# Design review: an antibody Fv against anti-sigma factor antagonist

Target, anti-sigma factor antagonist: MIHSTPHSHDITVVRPGVERLTAINAKTFKEEVGALVEAGAGRLVIDFKETTFLDSSGLGALTGVLKKIGHRGDLVVCGLSAEVEQLFRICRMDRVFTVYRDEASAIQALSEKA

Starting Fv, numbered sequentially along each chain: VH: QVQLQESGPGLVKPSETLSLTCTVSGFSIRFANAHWVRQAPGKGLEWLGVINGYGSPDYNTPFTSRLTISVDTSKNQFSLKLSSVTAADTAVYYCARQFNTYFDHWGQGTLVTVSS VL: EIVLTQSPDFQSVTPKEKVTITCRASQSTDAFLHWYQQKPDQSPKLLIKHDSLRVSGIPSRFSGSGSGTDFTLTINSLEAEDAATYYCQQMDFDTVTFGQGTKLEIK

Backbone model:
């Protein structure tokens, strides 16, 4: 389901692999990203460039992944569509996640924090 | 490199409005949550509020009637206005950048004294 | 609303001692706890994020532990430069909370 791409500085970029992250696939998303964390991924970028809808299950999966990586490193998001960006504001997810414009911005910011 | 710098008057008269600006560099305030935190002399840290890059603020409950936080993304700045100040508002005021749920960068702080 | 209560408020310590500072949350949350050091006339500096993860550049004598409501910052073999005030902090969706602070002084 997910597409992951390793980068330098222990950064892994993850795309959910679905246009809509919902109750149908949120559990699979959380499990697959969780497996990356258990395999030692320390810095995750979740890129929503191709994922333009989330429901409450999608948000729950995302917060679940944040908690799982938290003892090992950091998780940020990027590439939010206008609709997902508004959902983040309404649900206060922008208060929990650091958001970048795009993958390149996120990679550069994390590389500079090393 | 990430930097935050507070600026504004160091002295404010009682009952007037305290006004501060935080100028940031090394990141765009548009994509960040930025906070105001203050510290009265000899006291602990007190969170005042936050603003996101969309201009949506949240305030600590005791300040909801007196505090306004705003953002100017074109200048890469965010601001604090605290109305009806008293001597109890004398403090060092910090701006800080949120990363996830912690503050990874802080300004140097600016002392604001409310003279009676 | 979460209240963070630190213990002790103040401690006079000798170099090379082990120092333990506690932070207790008024209720258990899923929120991470973070630790800051503040030296006189300086802004706070992040030491420990996400309960136990030491920030890059922080000496290994600092460690964090705990979960739920009970969290601990430990300084193994205190150095003179560690004289400072230490704060714990949590953030939930609505609020940021700091502990009241723990001041360490060198004897």

All structures and binding outcomes here are computed predictions, not measurements.

## 1. VH Asn100 and VL Leu53

Modelling VH asparagine 100 to isoleucine with VL leucine 53 to tyrosine suggests far poorer binding. In the starting design, which remains the incumbent, VH Asn100 hydrogen-bonds through its backbone to target Thr98, and VL Leu53 rests against target Gly73. The mutant has no reliable pose, and neither mutation can be blamed alone.

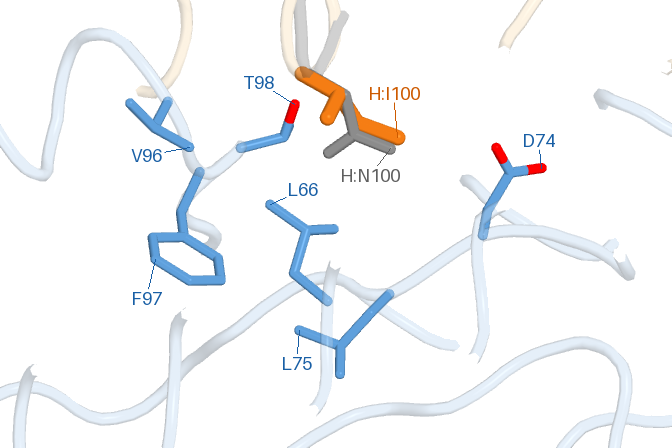
VH asparagine 100 (gray) to isoleucine (orange), overlaid on the incumbent's pose, with target Leu75, Val96 and Thr98 in blue. Dashes in these pictures mark polar contacts in a single prediction; the discussion ignores those that don't recur across predictions.

## 2. VH Asp58

When VH aspartate 58 to serine is introduced, the predicted complex is weaker. Aspartate forms salt bridges with target Arg92 and Arg95, whereas serine only grazes Arg95. These arginines probably need an acidic partner.

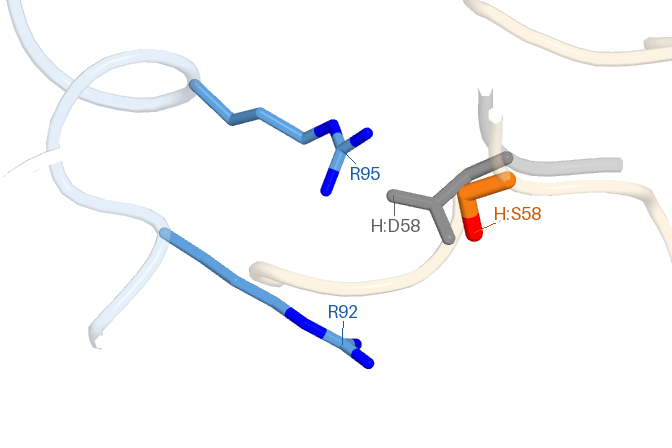
VH aspartate 58 to serine, beside target Arg92 and Arg95.

## 3. VL Leu53

If you mutate VL leucine 53 to isoleucine, predicted binding drops sharply. Leucine lies against target Gly73, but the mutant cannot be placed with confidence. Branching nearer the backbone may fit poorly against this loop.

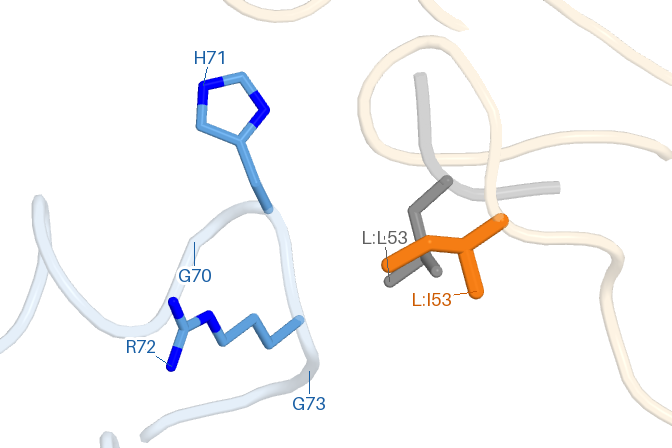
VL leucine 53 to isoleucine, with target Gly70 through Gly73.

## 4. VH Asp58 and Asn100

For the mutant combining VH aspartate 58 to tryptophan and asparagine 100 to threonine, predicted affinity declines steeply. No dependable pose shows whether the backbone bond to target Thr98 survives. Tryptophan cannot replace the salt bridges to target Arg92 and Arg95, which may explain part of the loss.

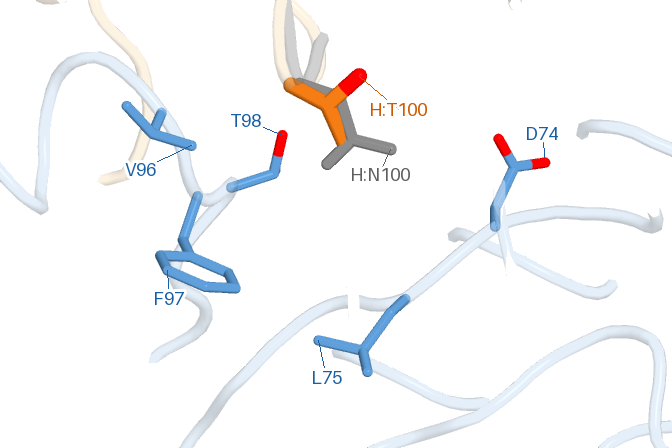
VH asparagine 100 to threonine, overlaid on the incumbent's pose near target Leu75 and Thr98.

## 5. VH Asn100 and VL His50

Modelling VH asparagine 100 to lysine with VL histidine 50 to tyrosine suggests much poorer binding. The histidine hydrogen-bonds to the target backbone at Gly70 and Gly73, and the asparagine's backbone to target Thr98. Larger residues may crowd these sites, but without a credible pose the cause stays open.

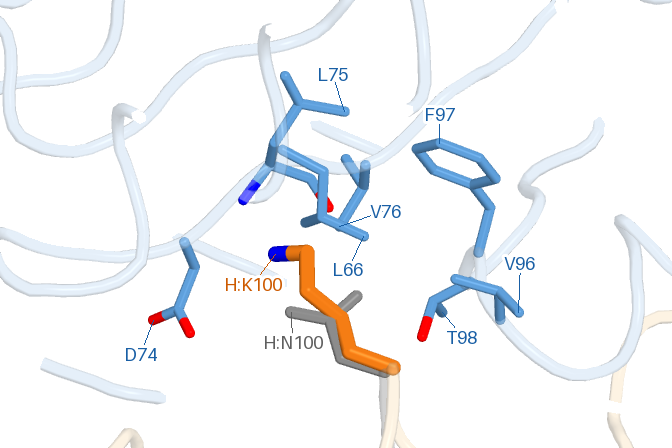
VH asparagine 100 to lysine, overlaid on the incumbent's pose near target Asp74, Leu75 and Thr98.

## 6. VL Thr95

When VL threonine 95 to isoleucine is introduced, the predicted complex is about as tight. Neither residue holds a steady target contact, and packing against target Arg92 simply passes from VL Phe93 to VL Asp94. The incumbent stays.

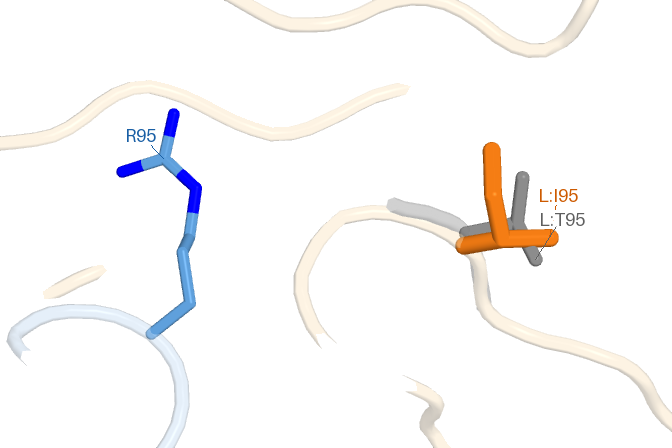
VL threonine 95 to isoleucine, with target Arg95.

## 7. VH Ala32

If you mutate VH alanine 32 to tyrosine, predicted binding rises sharply. Alanine makes no lasting contact, while tyrosine packs against target Thr98 and Tyr100 and hydrogen-bonds to the latter. Its ring and hydroxyl appear to engage unused surface. VH Phe99 also gains contact with target Leu110, and VL Leu53 with target His71. This mutant becomes the incumbent.

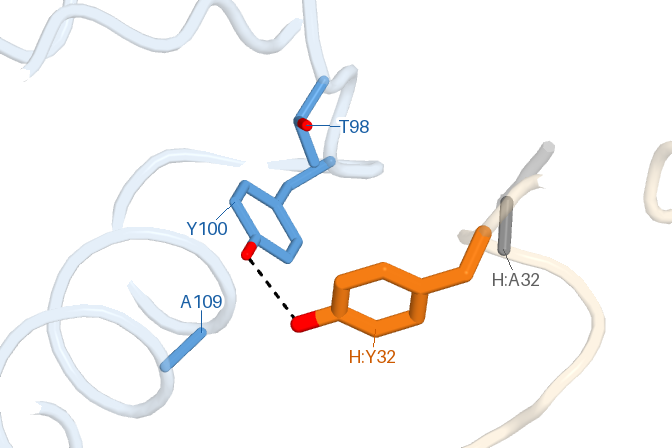
VH alanine 32 to tyrosine, beside target Thr98, Tyr100 and Ala109.

## 8. VL Ser52

For the VL serine 52 to arginine mutant, predicted affinity holds roughly steady. Both residues hydrogen-bond to target His71, and arginine's extra packing there seems to add little. Serine is retained.

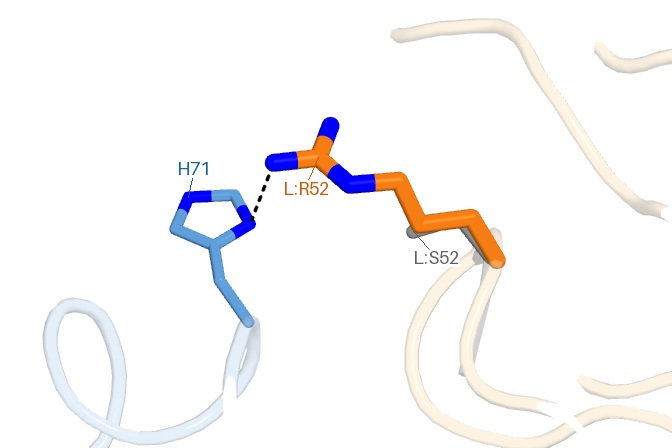
VL serine 52 to arginine, beside target His71.

## 9. VH Gln98

Modelling VH glutamine 98 to glutamate suggests far poorer binding. Glutamine hydrogen-bonds to the backbone of target Arg95; the mutant finds no convincing pose. A negative charge may be unwelcome near that backbone carbonyl and target Asp94.

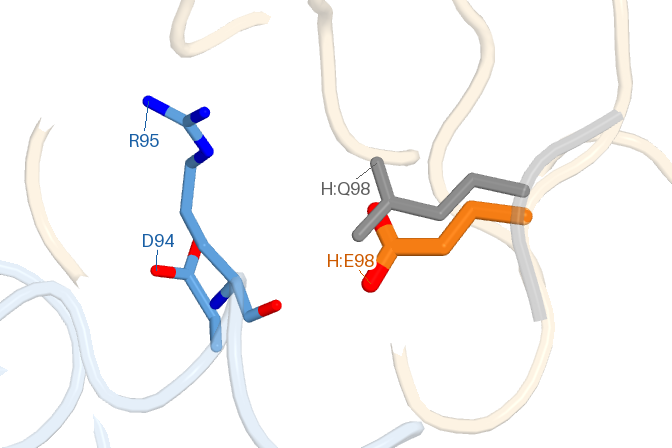
VH glutamine 98 to glutamate, with target Asp94 and Arg95.

## 10. VH Gln98

When VH glutamine 98 to serine is introduced, the predicted complex is tighter. Serine gives up the bond to target Arg95 and only brushes target Thr98, and VL Ser52 loses its bond to target His71. However, VH Asn52 now bonds to target Asp94, while VH Val50 and the VH Ser56 backbone engage target Arg95. A smaller residue may let CDR-H2 settle closer. The mutation is carried forward.

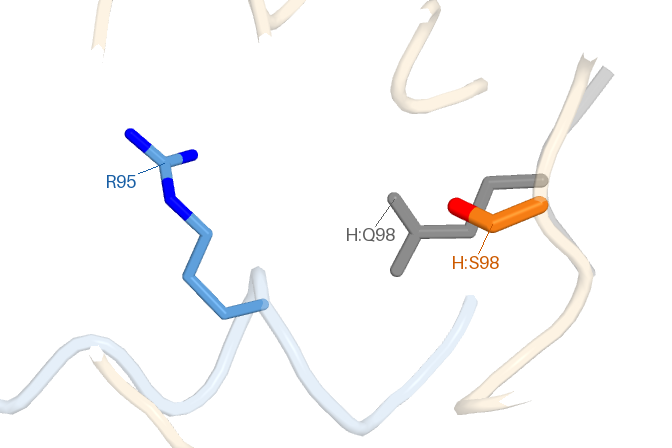
VH glutamine 98 to serine, with target Arg95.

## 11. VH Phe31 and Thr101

If you mutate VH phenylalanine 31 to leucine and threonine 101 to valine, predicted binding falls steeply. The original residues lean on target Arg101 and Val96, respectively. Losing either the aromatic face or the hydroxyl could matter, but the mutant's pose is too uncertain to explain the result.

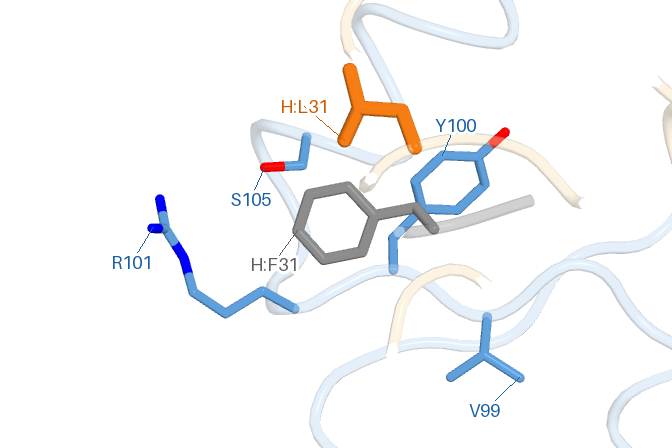
VH phenylalanine 31 to leucine, near target Tyr100 and Arg101.

## 12. VH Ser98 and VL Leu53

For the mutant combining VH serine 98 to glutamine and VL leucine 53 to arginine, predicted affinity declines greatly. Glutamine regains its bond to target Arg95. Arginine keeps leucine's packing, adding a salt bridge to target Asp74 and bonds to the target backbone at Gly70 and Gly73.

Losses elsewhere may outweigh these gains: VH Tyr32 stops packing against target Thr98, and VH Ser56 and Asn100 lose bonds to target Arg95 and Leu75, respectively. Undoing mutant 10 probably contributes.

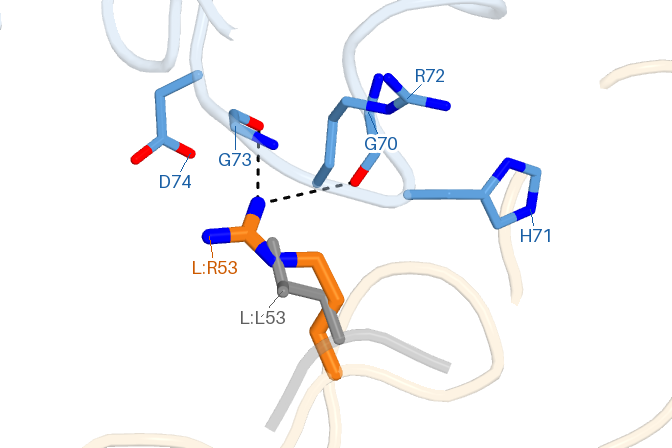
VL leucine 53 to arginine, with target Gly70 through Asp74.

## 13. VH Asn33

Modelling VH asparagine 33 to threonine suggests poorer binding. Asparagine hydrogen-bonds to the backbone of target Asp94, which the shorter threonine scarcely reaches. VH Ser56 and VL Leu53 also lose contacts, and gains at VL Asp30 and Phe93 apparently fail to compensate.

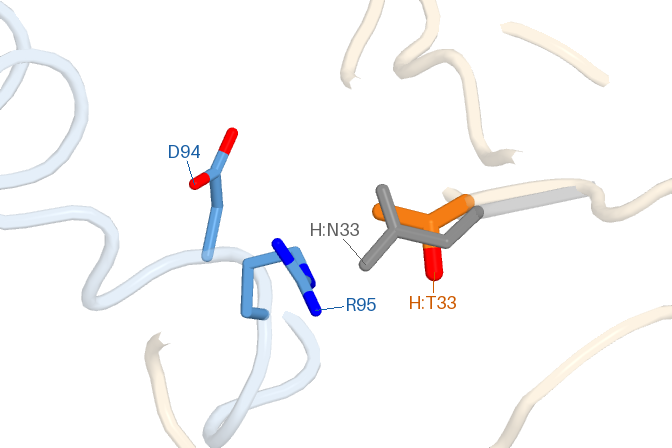
VH asparagine 33 to threonine, beside target Asp94 and Arg95.

## 14. VH Ser56 and Ser98

When VH serine 56 to aspartate and serine 98 to threonine are introduced, the predicted complex is tighter. VH Asp56 keeps the backbone bond to target Arg95 and adds a salt bridge to target Arg89, despite lying near target Asp94. Threonine, like serine, hardly meets target Thr98. VH Asn33 gains contacts with target Arg95, while VL Asp94 loses its bridge to target Arg92.

The new charge pair plausibly helps, though neither mutation is tested alone. Both join the incumbent.

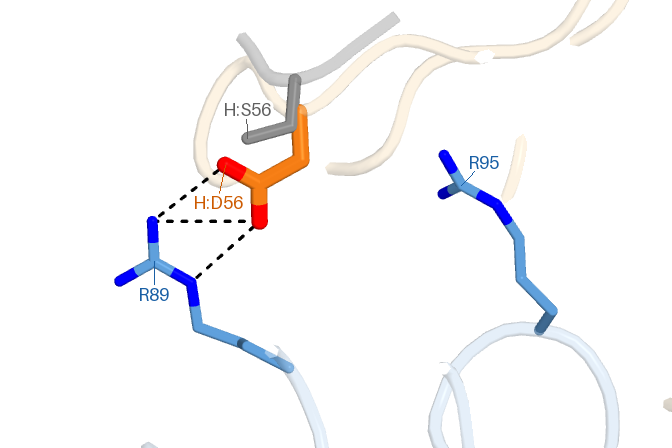
VH serine 56 to aspartate, beside target Arg89 and Arg95.

## 15. VH Phe99 and VL Phe32

If you mutate VH phenylalanine 99 to histidine and VL phenylalanine 32 to isoleucine, predicted binding goes down sharply. Histidine keeps target Lys113 but trades target Asp74, Val76 and Leu110 for Thr98. Isoleucine keeps target Gly70 but loses Leu66 and Lys67. Reduced nonpolar packing at either site could be responsible.

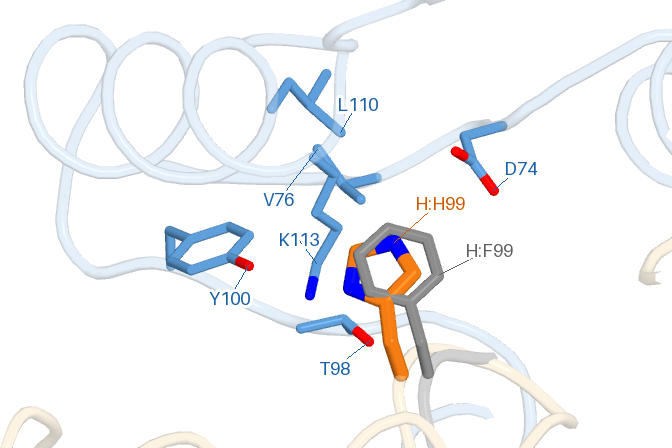
VH phenylalanine 99 to histidine, among target Val76, Thr98, Leu110 and Lys113.

## 16. VH Val50

For the VH valine 50 to alanine mutant, predicted affinity is essentially unchanged. Valine's packing against target Arg95 disappears, as does that of VH Asn100 against target Val96, so both seem dispensable. The incumbent keeps valine.

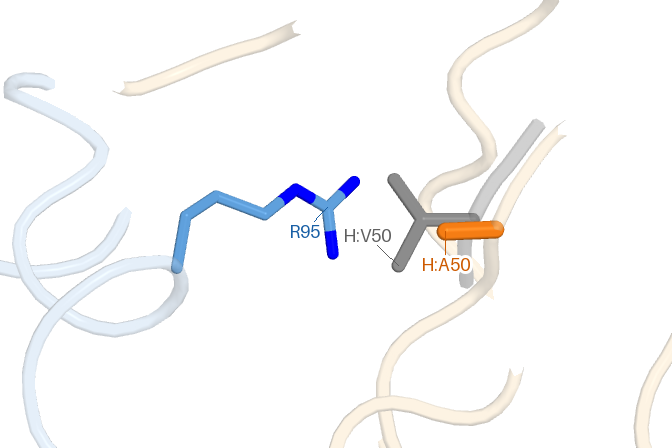
VH valine 50 to alanine, with target Arg95.

## 17. VH Tyr54 and Phe99

Modelling VH tyrosine 54 to phenylalanine with phenylalanine 99 to histidine suggests far poorer binding. VH Phe54 still covers target Glu85 and Arg89 but loses the hydrogen bond to Glu85. Histidine bonds to target Asp74 and Lys113 while losing Val76 and Leu110. Together with mutant 15, this hints that polar bonds cannot replace that packing, although histidine is never tested alone.

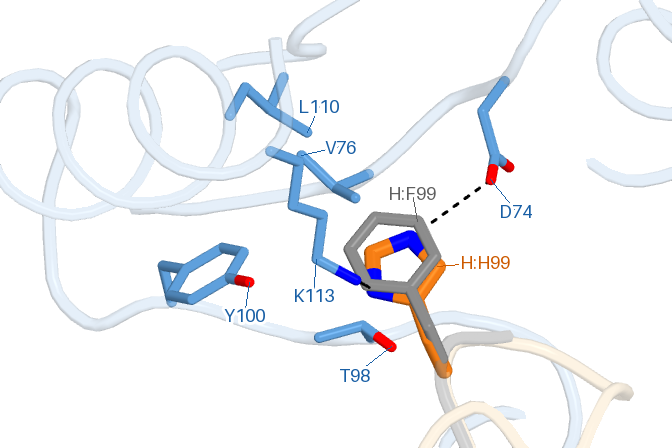
VH phenylalanine 99 to histidine, among target Asp74, Val76, Leu110 and Lys113.

## 18. VL Leu53 and Phe93

When VL leucine 53 to tryptophan and phenylalanine 93 to tyrosine are introduced, the predicted complex is weaker. Tryptophan keeps target Arg72 but shifts from His71 to Gly73 and Asp74. Tyrosine retains target Arg92 and Val96 but loses Met93. Either extra bulk at the loop or a hydroxyl in a nonpolar patch may be the cause.

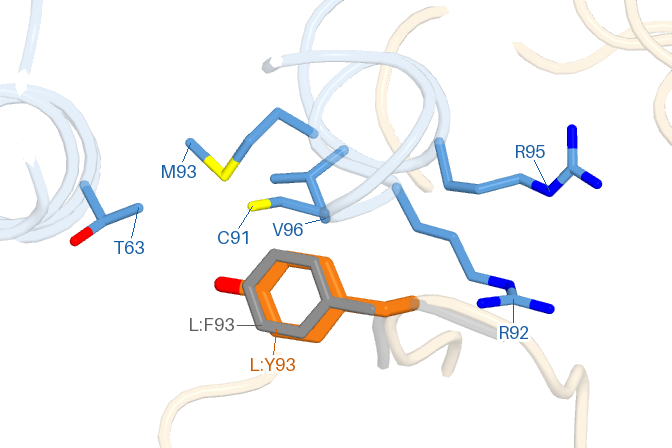
VL phenylalanine 93 to tyrosine, beside target Arg92, Met93 and Val96.

## The final design

Mutant 14 is the best overall, with far better predicted binding than the start. It carries VH alanine 32 to tyrosine, serine 56 to aspartate and glutamine 98 to threonine.

Final Fv: VH: QVQLQESGPGLVKPSETLSLTCTVSGFSIRFYNAHWVRQAPGKGLEWLGVINGYGDPDYNTPFTSRLTISVDTSKNQFSLKLSSVTAADTAVYYCARTFNTYFDHWGQGTLVTVSS VL: EIVLTQSPDFQSVTPKEKVTITCRASQSTDAFLHWYQQKPDQSPKLLIKHDSLRVSGIPSRFSGSGSGTDFTLTINSLEAEDAATYYCQQMDFDTVTFGQGTKLEIK

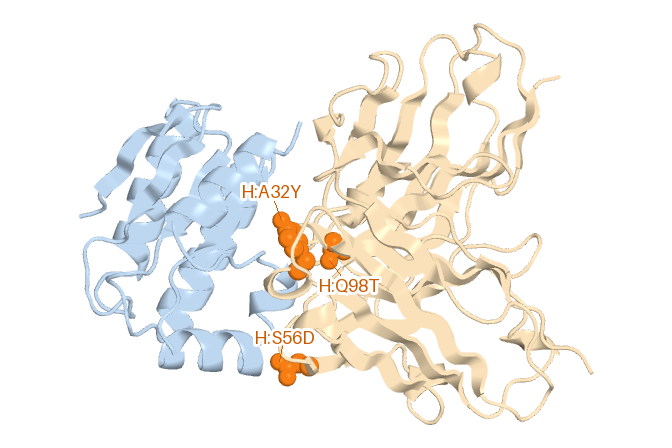
The final complex, with the target pale blue, the binder pale orange and side chains that differ from the start as orange spheres.

## What this target wants

The predictions favor tyrosine at VH 32 against target Thr98 and Tyr100, asparagine at VH 33 to reach the target Asp94 backbone, and a small, neutral residue at VH 98. They favor aspartate at VH 58, and probably VH 56, facing target Arg89, Arg92 and Arg95. Leucine is the preferred residue tried at VL 53.

Paired mutations give less certain support for keeping the aromatics at VH 31, 54 and 99 and VL 32 and 93, along with the backbone-binding VH Asn100 and VL His50. VH 50, VL 52 and VL 95 tolerate the substitutions tried.

The predictions argue against glutamate at VH 98, removing the charge at VH 58, and trading established packing for extra polar contacts.